# Substitutions in a minibinder modeled against a Clostridiales ECF sigma factor

## Starting design

The starting design is a 73-residue helical minibinder that lies against an ECF-subfamily RNA polymerase sigma-70 factor from a Clostridiales bacterium. All structures and effects on binding are computed, and none has been tested experimentally.

Target: MFQAEIRRIEKLLYRIAWSYMGSNADVEDAVQDALIKAWEKRESLRDLKQFRPWMSRILTNQCKDLLRKRKKWNFCPLEEAAAQEANAPEPDAPVLEAVSKLKPELSLLITLHYVDGYSIQDLANTLGIPESTVKTRMRSARKQIGKALLVELEEEAE

Starting binder: SSSEEKIIKLVIILGSVLIEDDKEEKEKIFKIVAKILSKMSESKREKIYEKAMKYDDGDNSEEIEKVFELASQ

Co-folded model of the target and the binder:
Amino acid sequence: MFQAEIRRIEKLLYRIAWSYMGSNADVEDAVQDALIKAWEKRESLRDLKQFRPWMSRILTNQCKDLLRKRKKWNFCPLEEAAAQEANAPEPDAPVLEAVSKLKPELSLLITLHYVDGYSIQDLANTLGIPESTVKTRMRSARKQIGKALLVELEEEAE
Amino acid sequence: SSSEEKIIKLVIILGSVLIEDDKEEKEKIFKIVAKILSKMSESKREKIYEKAMKYDDGDNSEEIEKVFELASQ
């Protein structure tokens, strides 16, 4: 049962991890650590309909914890972003450069919505946040990247 | 694929136009988008139009219509 639920949302888990982490190795570590924590906490999940927001929260918290540990050890986020481009890309998703520079929570929303086809309601239910928050974050994300995306398209048309 | 990425970029750009406060800059963006769309097949333009209207909050529909009309000329 637990394994079956994980397989149903595997793509979502890797989307979340990629929005926060800068390399394939870090993504795998974050997902593996989150799965271990989810197994340890599995009795706290009383309603299987809440599996997606519950698992998404555990993974998001794990990713944030890993990033905090790196700041404490004086790790440079810019070098991590450059390493991310040098590593193998996500298997299923187009990687838009302007989107990858957004804050992780905004980058995730743009990708799930426009690439994976999640509705605003699906995003709210899947991530466990209010629809109004999704809408506000989506508008902020579009505002931050609109001009950069246009520049990317103009360069490709050359 | 590069074609799907271009479609996604255009849909996001169209959604961002509402929050551009500078009327001159908004017009510039629409002209650039219309030029890019005019070089695409009618089938691809219709696909982008449907996605743009699907993801529009209902606030941009008139402006989106104008861009696609311009691209069809």

Binder helix 1 supplies most of the interface, running from target Pro94 and Leu96, past Tyr114 and Leu149, to Arg139 and Arg142. Helix 2 rests against target Leu150 and Glu154, and helix 3 meets His113 and Tyr114. Each mutant is made from, and compared with, the best design so far, called the incumbent.

## Y55L

Binder Tyr55, in helix 3, contacts target His113 and Tyr114 and hydrogen-bonds to the His113 backbone. The mutant is predicted to be the weaker binder. No reliable complex emerges, so losing that hydrogen bond is only a possible cause in this background.

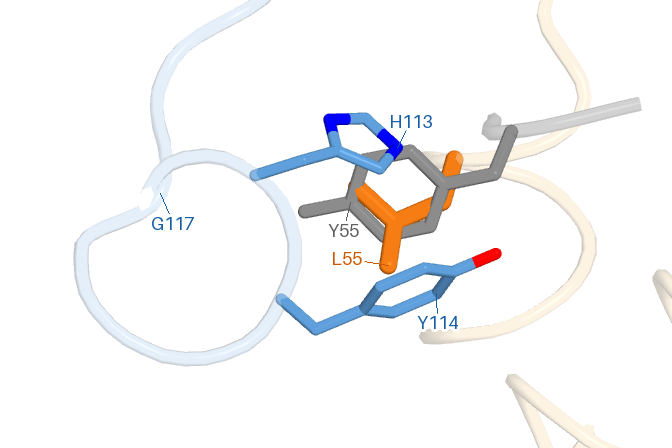
Y55L beside target His113 and Tyr114, with the old side chain gray, the new one orange and target residues blue. The close-ups each come from a single predicted structure, whose polar contacts are dashed; only those that persist from model to model count as bonds in the text.

## I12L

Binder Ile12, in helix 1, nestles among target Tyr114, Ile145 and Leu149. The I12L form is expected to perform worse than the incumbent. Its placement is uncertain, but because leucine is similarly hydrophobic, side-chain shape may matter here.

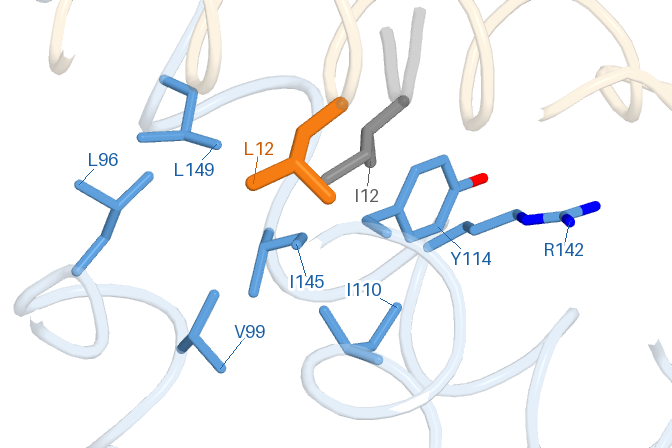
I12L among target Tyr114, Ile145 and Leu149.

## E5R/I19V/E20D

Binder Glu5 touches target Pro94 and Leu96, Ile19 touches Arg139 and Lys143, and loop residue Glu20 grazes Lys147. Predicted affinity declines sharply. No dependable pose is obtained, and the substitutions cannot be judged separately.

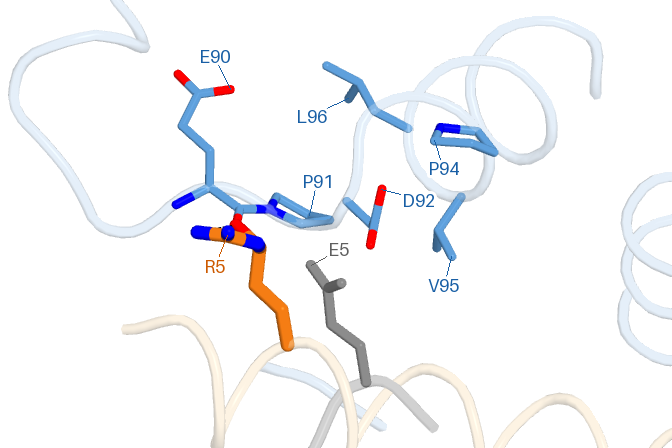
E5R near target Pro94, Val95 and Leu96.

## I19E/Y55L

Binder Ile19 lies against the basic target residues Arg139 and Lys143, and Tyr55 against His113 and Tyr114. This mutant is predicted to be much the stronger binder and becomes the incumbent.

Glu19 forms salt bridges with target Arg139 and Arg142. Leu55 still contacts target His113 and Tyr114, while binder Lys51 gains a hydrogen bond to the Tyr114 backbone. Since Y55L alone was unfavorable, the gain probably comes from placing an acid beside the arginines.

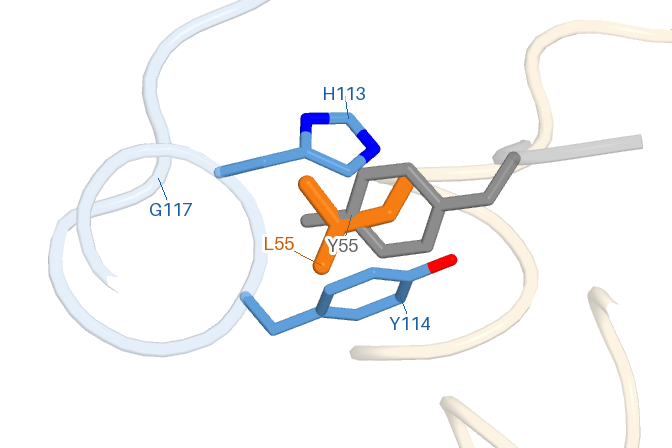
Y55L beside target His113, Tyr114 and Gly117.

## K28R

Binder Lys28, in helix 2, has no persistent target contact. The K28R form performs better in the prediction and is carried forward. Arg28 also stays clear of the target. Binder Ser16 gains a hydrogen bond to the target Arg142 backbone, but no direct contact explains the improvement.

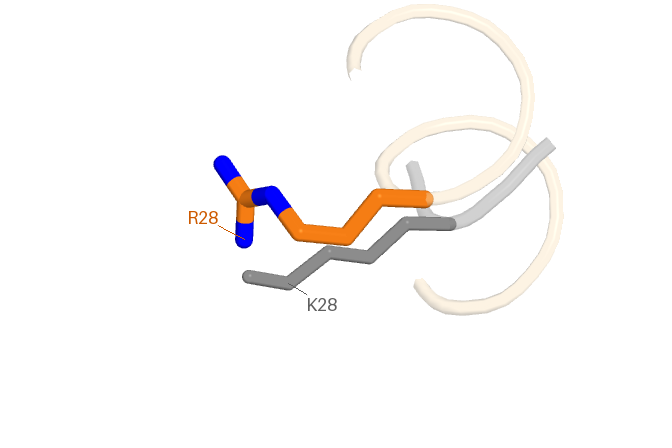
K28R, with no target residue close enough to be drawn.

## E5L/K9I/I29V

Binder Glu5 touches target Leu96, and Ile29 skims Leu150. Binder Lys9 lies along target Leu96 and Leu153 and forms salt bridges with Glu152 and Glu156. Computed affinity falls steeply.

Leu5 and Ile9 reach target Val95, and Val29 meets Leu150. Losing the Lys9 salt bridges is a plausible cost, although this mutant does not isolate it.

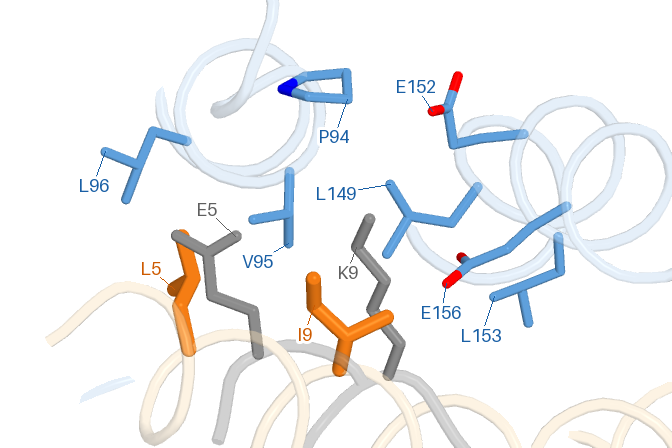
K9I and E5L near target Leu96, Glu152 and Glu156.

## E5D/I13V/G15D

In binder helix 1, Glu5 contacts target Leu96, Ile13 contacts Leu149, Leu150 and Leu153, and Gly15 only brushes Tyr114 and Arg142. The mutant is modeled as the stronger binder and replaces the incumbent.

Asp5 and Val13 keep their predecessors' partners. Asp15 hydrogen-bonds to target Tyr114 and sits against Arg142, and binder helix 2 gains contacts with Leu150 and Glu154. Filling the space beside glycine may help, but credit belongs to the set.

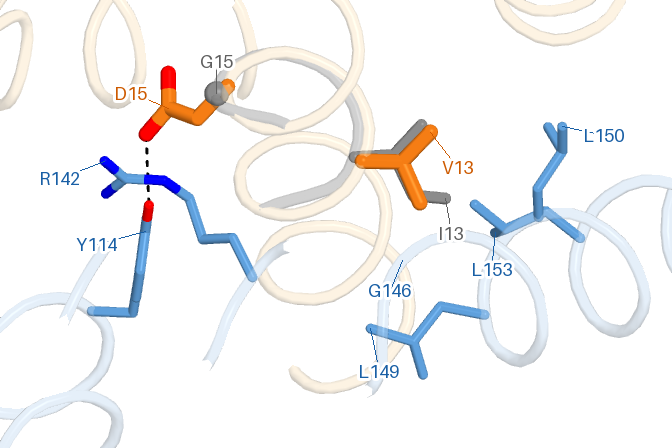
I13V and G15D near target Tyr114, Arg142 and Leu150.

## K9L

Binder Lys9 contacts target Leu96, Leu149 and Leu153 while pairing with Glu152 and Glu156. The K9L form is predicted to fare worse. Leu9 touches target Val95 and Leu149 but cannot form salt bridges. New bridges from binder Lys6 and Arg28 apparently fail to compensate, suggesting that the charge belongs at position 9.

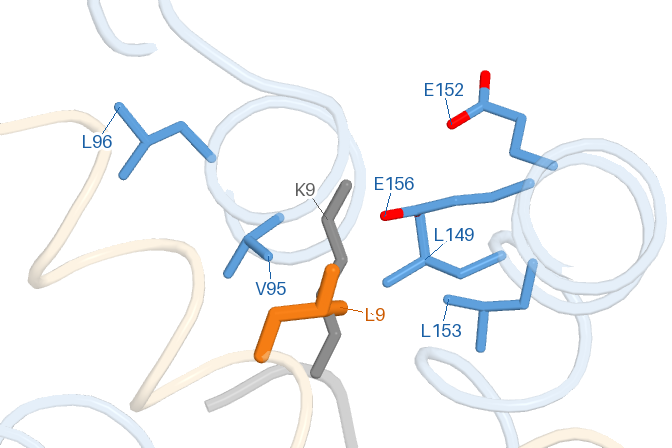
K9L near target Leu149, Glu152 and Glu156.

## E4W/L55Y/D57F

Binder Glu4 has no lasting target contact, Leu55 meets target His113 and Tyr114, and loop residue Asp57 meets Ile120. Predicted affinity drops markedly.

Trp4 reaches target Leu96, Val99 and Ile110, but Tyr55 retains only His113, Phe57 disengages, and the binder's Lys51 hydrogen bond disappears. The added bulk may unsettle helix 3.

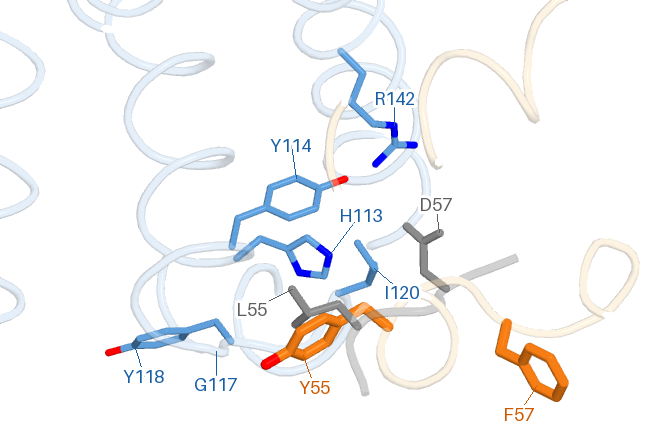
L55Y and D57F near target His113, Tyr114 and Ile120.

## K9A/D15N

Binder Lys9 bridges to target Glu152 and Glu156, and Asp15 hydrogen-bonds to Tyr114 beside Arg142. This mutant is expected to bind more weakly. Ala9 still touches target Leu149 and Leu153 but has no salt bridges, while Asn15 preserves the hydrogen bond. Either lost charge could be responsible.

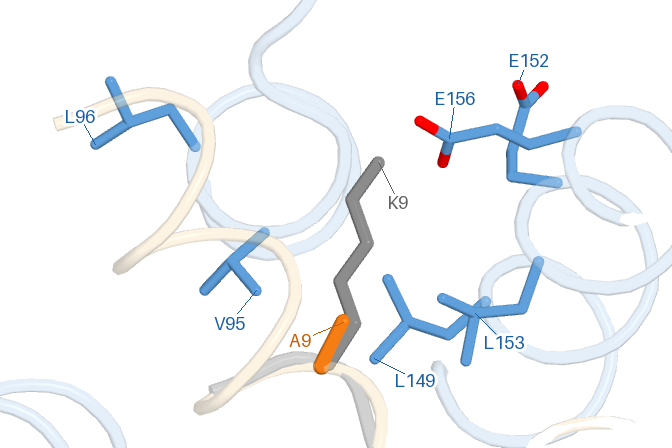
K9A near target Leu153, Glu152 and Glu156.

## D5L/I12T/D15E

Binder Asp5 touches target Leu96, Ile12 sits among Tyr114, Ile145 and Leu149, and Asp15 bonds to Tyr114. The modeled form performs far worse than the incumbent.

Leu5 adds contacts with target Pro94 and Val95, and Glu15 adds a salt bridge with Arg142, but Thr12 loses Ile145. A smaller, polar residue in this hydrophobic site may account for part of the decline.

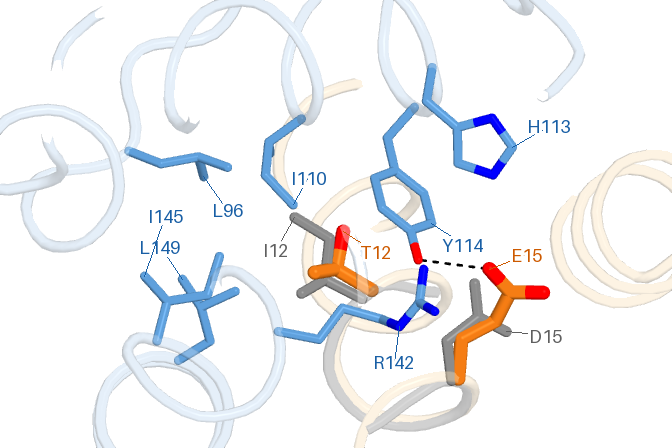
I12T and D15E near target Tyr114, Arg142 and Ile145.

## E4Y/D15Y/L55D

Binder Glu4 is unengaged, Asp15 bonds to target Tyr114, and Leu55 rests on His113 and Tyr114. Computed affinity declines greatly.

Tyr4 reaches target Val95 and Val115, and Asp55 bonds to His113, Tyr114 and Arg142. However, Tyr15 loses target Tyr114, and binder Glu19 loses its bridge to Arg142. The new polar contacts may simply displace more useful ones.

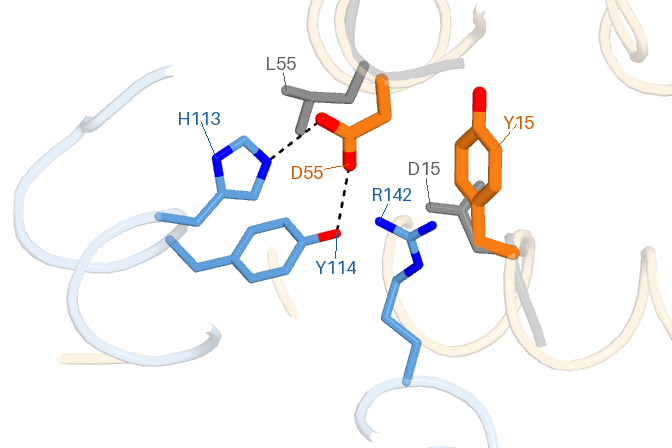
L55D and D15Y near target His113, Tyr114 and Arg142, with the old binder laid onto the new pose.

## D15E

Binder Asp15 hydrogen-bonds to target Tyr114 and lies against Arg142. The mutant is predicted to be the weaker binder. Glu15 keeps the hydrogen bond and adds a salt bridge with Arg142, so these contacts do not explain the result. The longer, more flexible side chain may fit less comfortably.

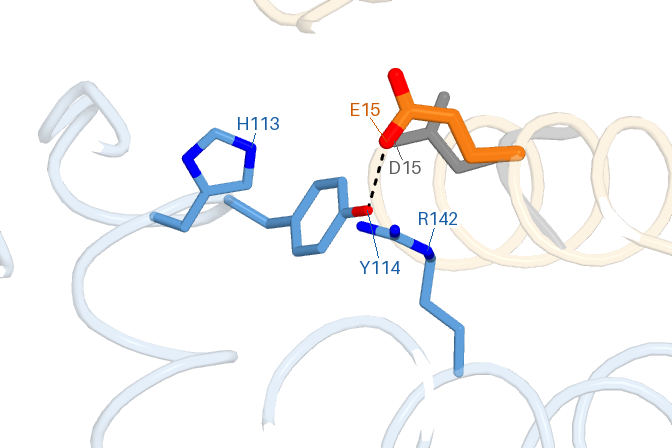
D15E beside target Tyr114 and Arg142.

## K6R/D15Y

Binder Lys6 grazes target Leu153 and Glu156, while Asp15 bonds to Tyr114. This form is expected to perform much worse. Arg6 gains a salt bridge with target Glu156, but Tyr15 touches only Arg142. Both Tyr15 mutants lose the Tyr114 bond, suggesting that a large ring is unsuitable, although neither tests it alone.

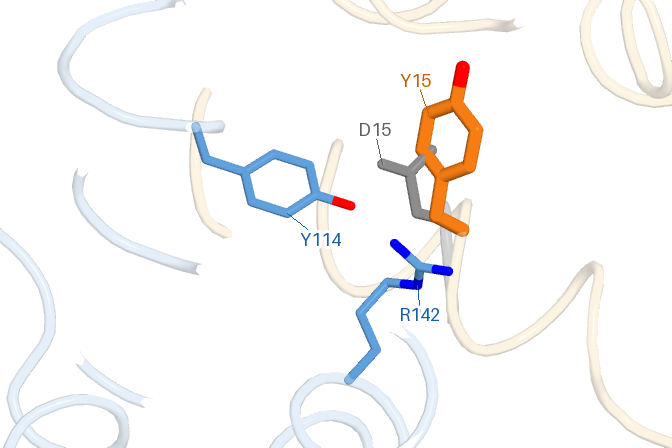
D15Y beside target Tyr114 and Arg142.

## K9R

Binder Lys9 lies across target leucines and pairs with Glu152 and Glu156. Predicted affinity holds steady, and the incumbent stays. Arg9 keeps both salt bridges and the Leu149 and Leu153 contacts, consistent with a preference for a long, positively charged side chain.

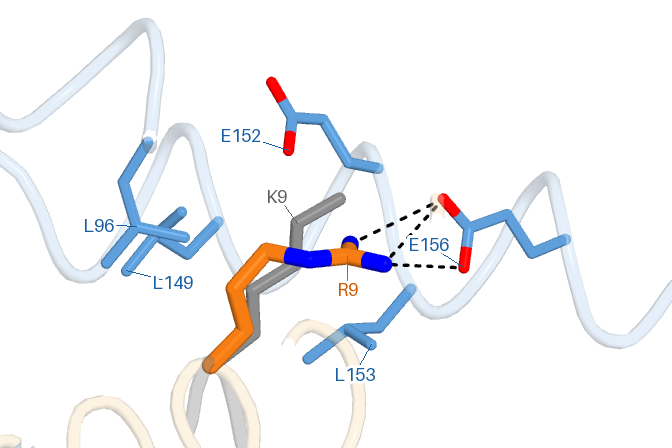
K9R near target Leu149, Glu152 and Glu156.

## I36L

Binder Ile36, in helix 2, contacts target Leu153 and Glu154. The mutant is modeled as neither stronger nor weaker and is not retained. Leu36 keeps the same partners, so this site seems less sensitive to shape than position 12.

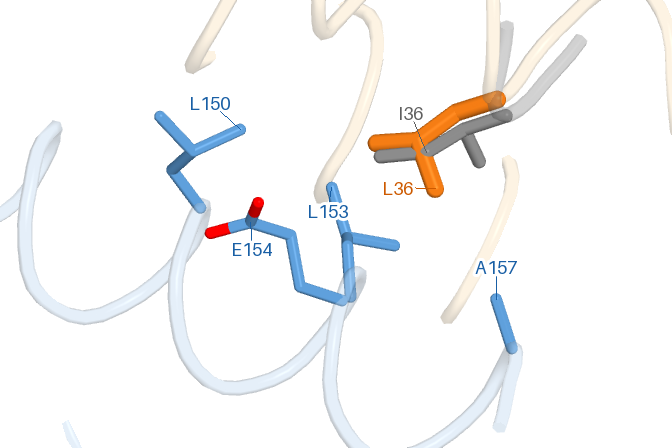
I36L beside target Leu153 and Glu154.

## I8T

Binder Ile8 makes only glancing contact with target Pro94, Leu96, Tyr114 and Val115. The I8T form is predicted to perform on a par with the incumbent, which stays. Thr8 remains marginal near Leu96 and Tyr114, so there is probably little packing to lose.

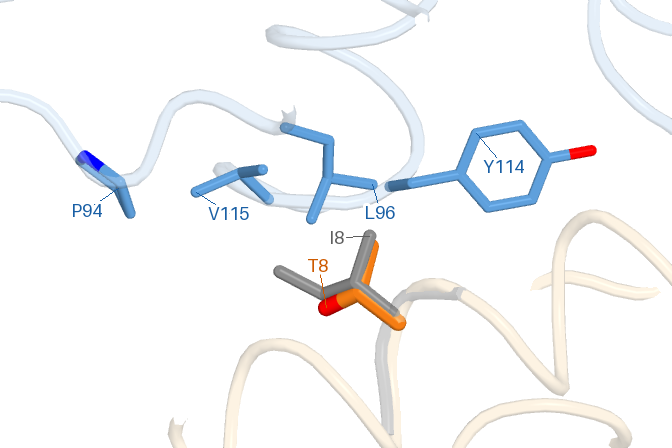
I8T near target Leu96, Tyr114 and Val115.

## K6E

Binder Lys6 lightly touches target Leu153 and Glu156. Computed affinity is essentially unchanged, and Lys6 is kept. Glu6 puts a like charge near target Glu156, but any repulsion appears small, perhaps because the position is peripheral.

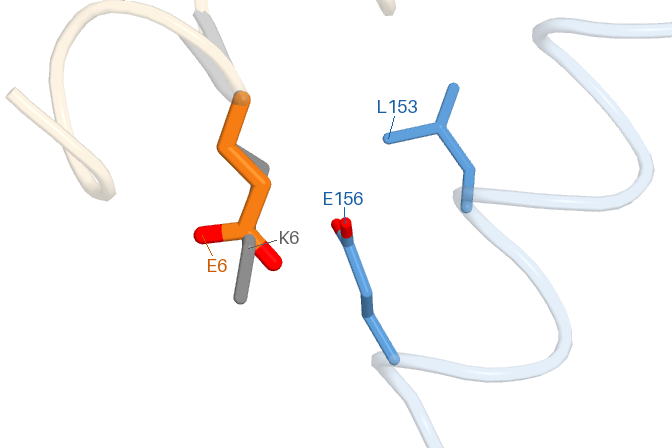
K6E near target Leu153 and Glu156.

## S16D

Binder Ser16, in helix 1, rests against target Arg142. The mutant is expected to bind about as well as the incumbent and is not adopted. Aspartate keeps the contact without forming a salt bridge, suggesting that proximity to arginine is not enough to reward an acid.

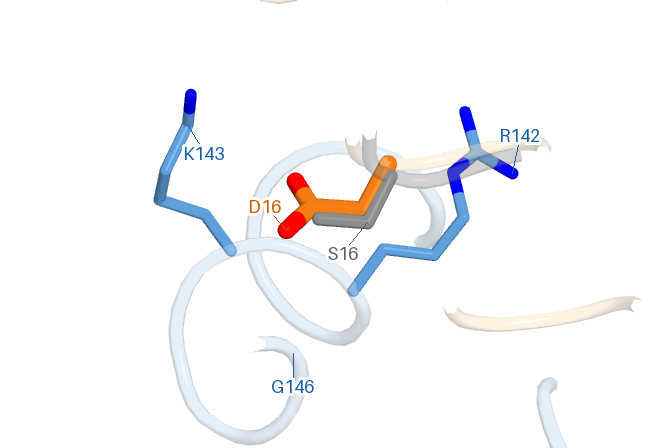
S16D near target Arg142 and Lys143.

## Final design

The best design overall carries E5D/I13V/G15D/I19E/K28R/Y55L. It is predicted to bind far better than the start, and its interface is modeled with confidence.

Final binder: SSSEDKIIKLVIVLDSVLEEDDKEEKERIFKIVAKILSKMSESKREKIYEKAMKLDDGDNSEEIEKVFELASQ

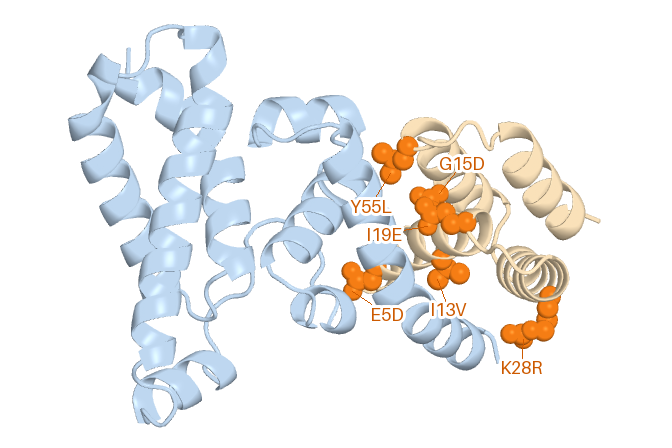
The final complex, with the target pale blue, the binder pale orange and side chains that differ from the start as orange spheres.

## What the target wants

The predictions favor a helix with a hydrophobic middle and matched charges on either side. Binder position 9 needs lysine or arginine to cross the target leucines and reach Glu152 and Glu156. Position 12 favors isoleucine among target Tyr114, Ile145 and Leu149, with Val13 covering the adjacent leucines. Position 15 favors a short acid bonded to target Tyr114, and position 19 a glutamate facing Arg139 and Arg142.

Binder Lys51, Leu55 and Asp57 support the target surface from His113 to Ile120, although Leu55 is favorable only in designs containing Glu19. Aliphatic residues in helix 2 cover target Leu150, Leu153 and Glu154. Binder positions 6, 8, 16 and 36 tolerate the substitutions tried.

The predictions argue against removing the charge at binder position 9, reshaping position 12 or enlarging Asp15. Combinations that introduce aromatic residues at positions 4, 15 or 57 also fare poorly. An extra contact or salt bridge does not by itself improve predicted binding.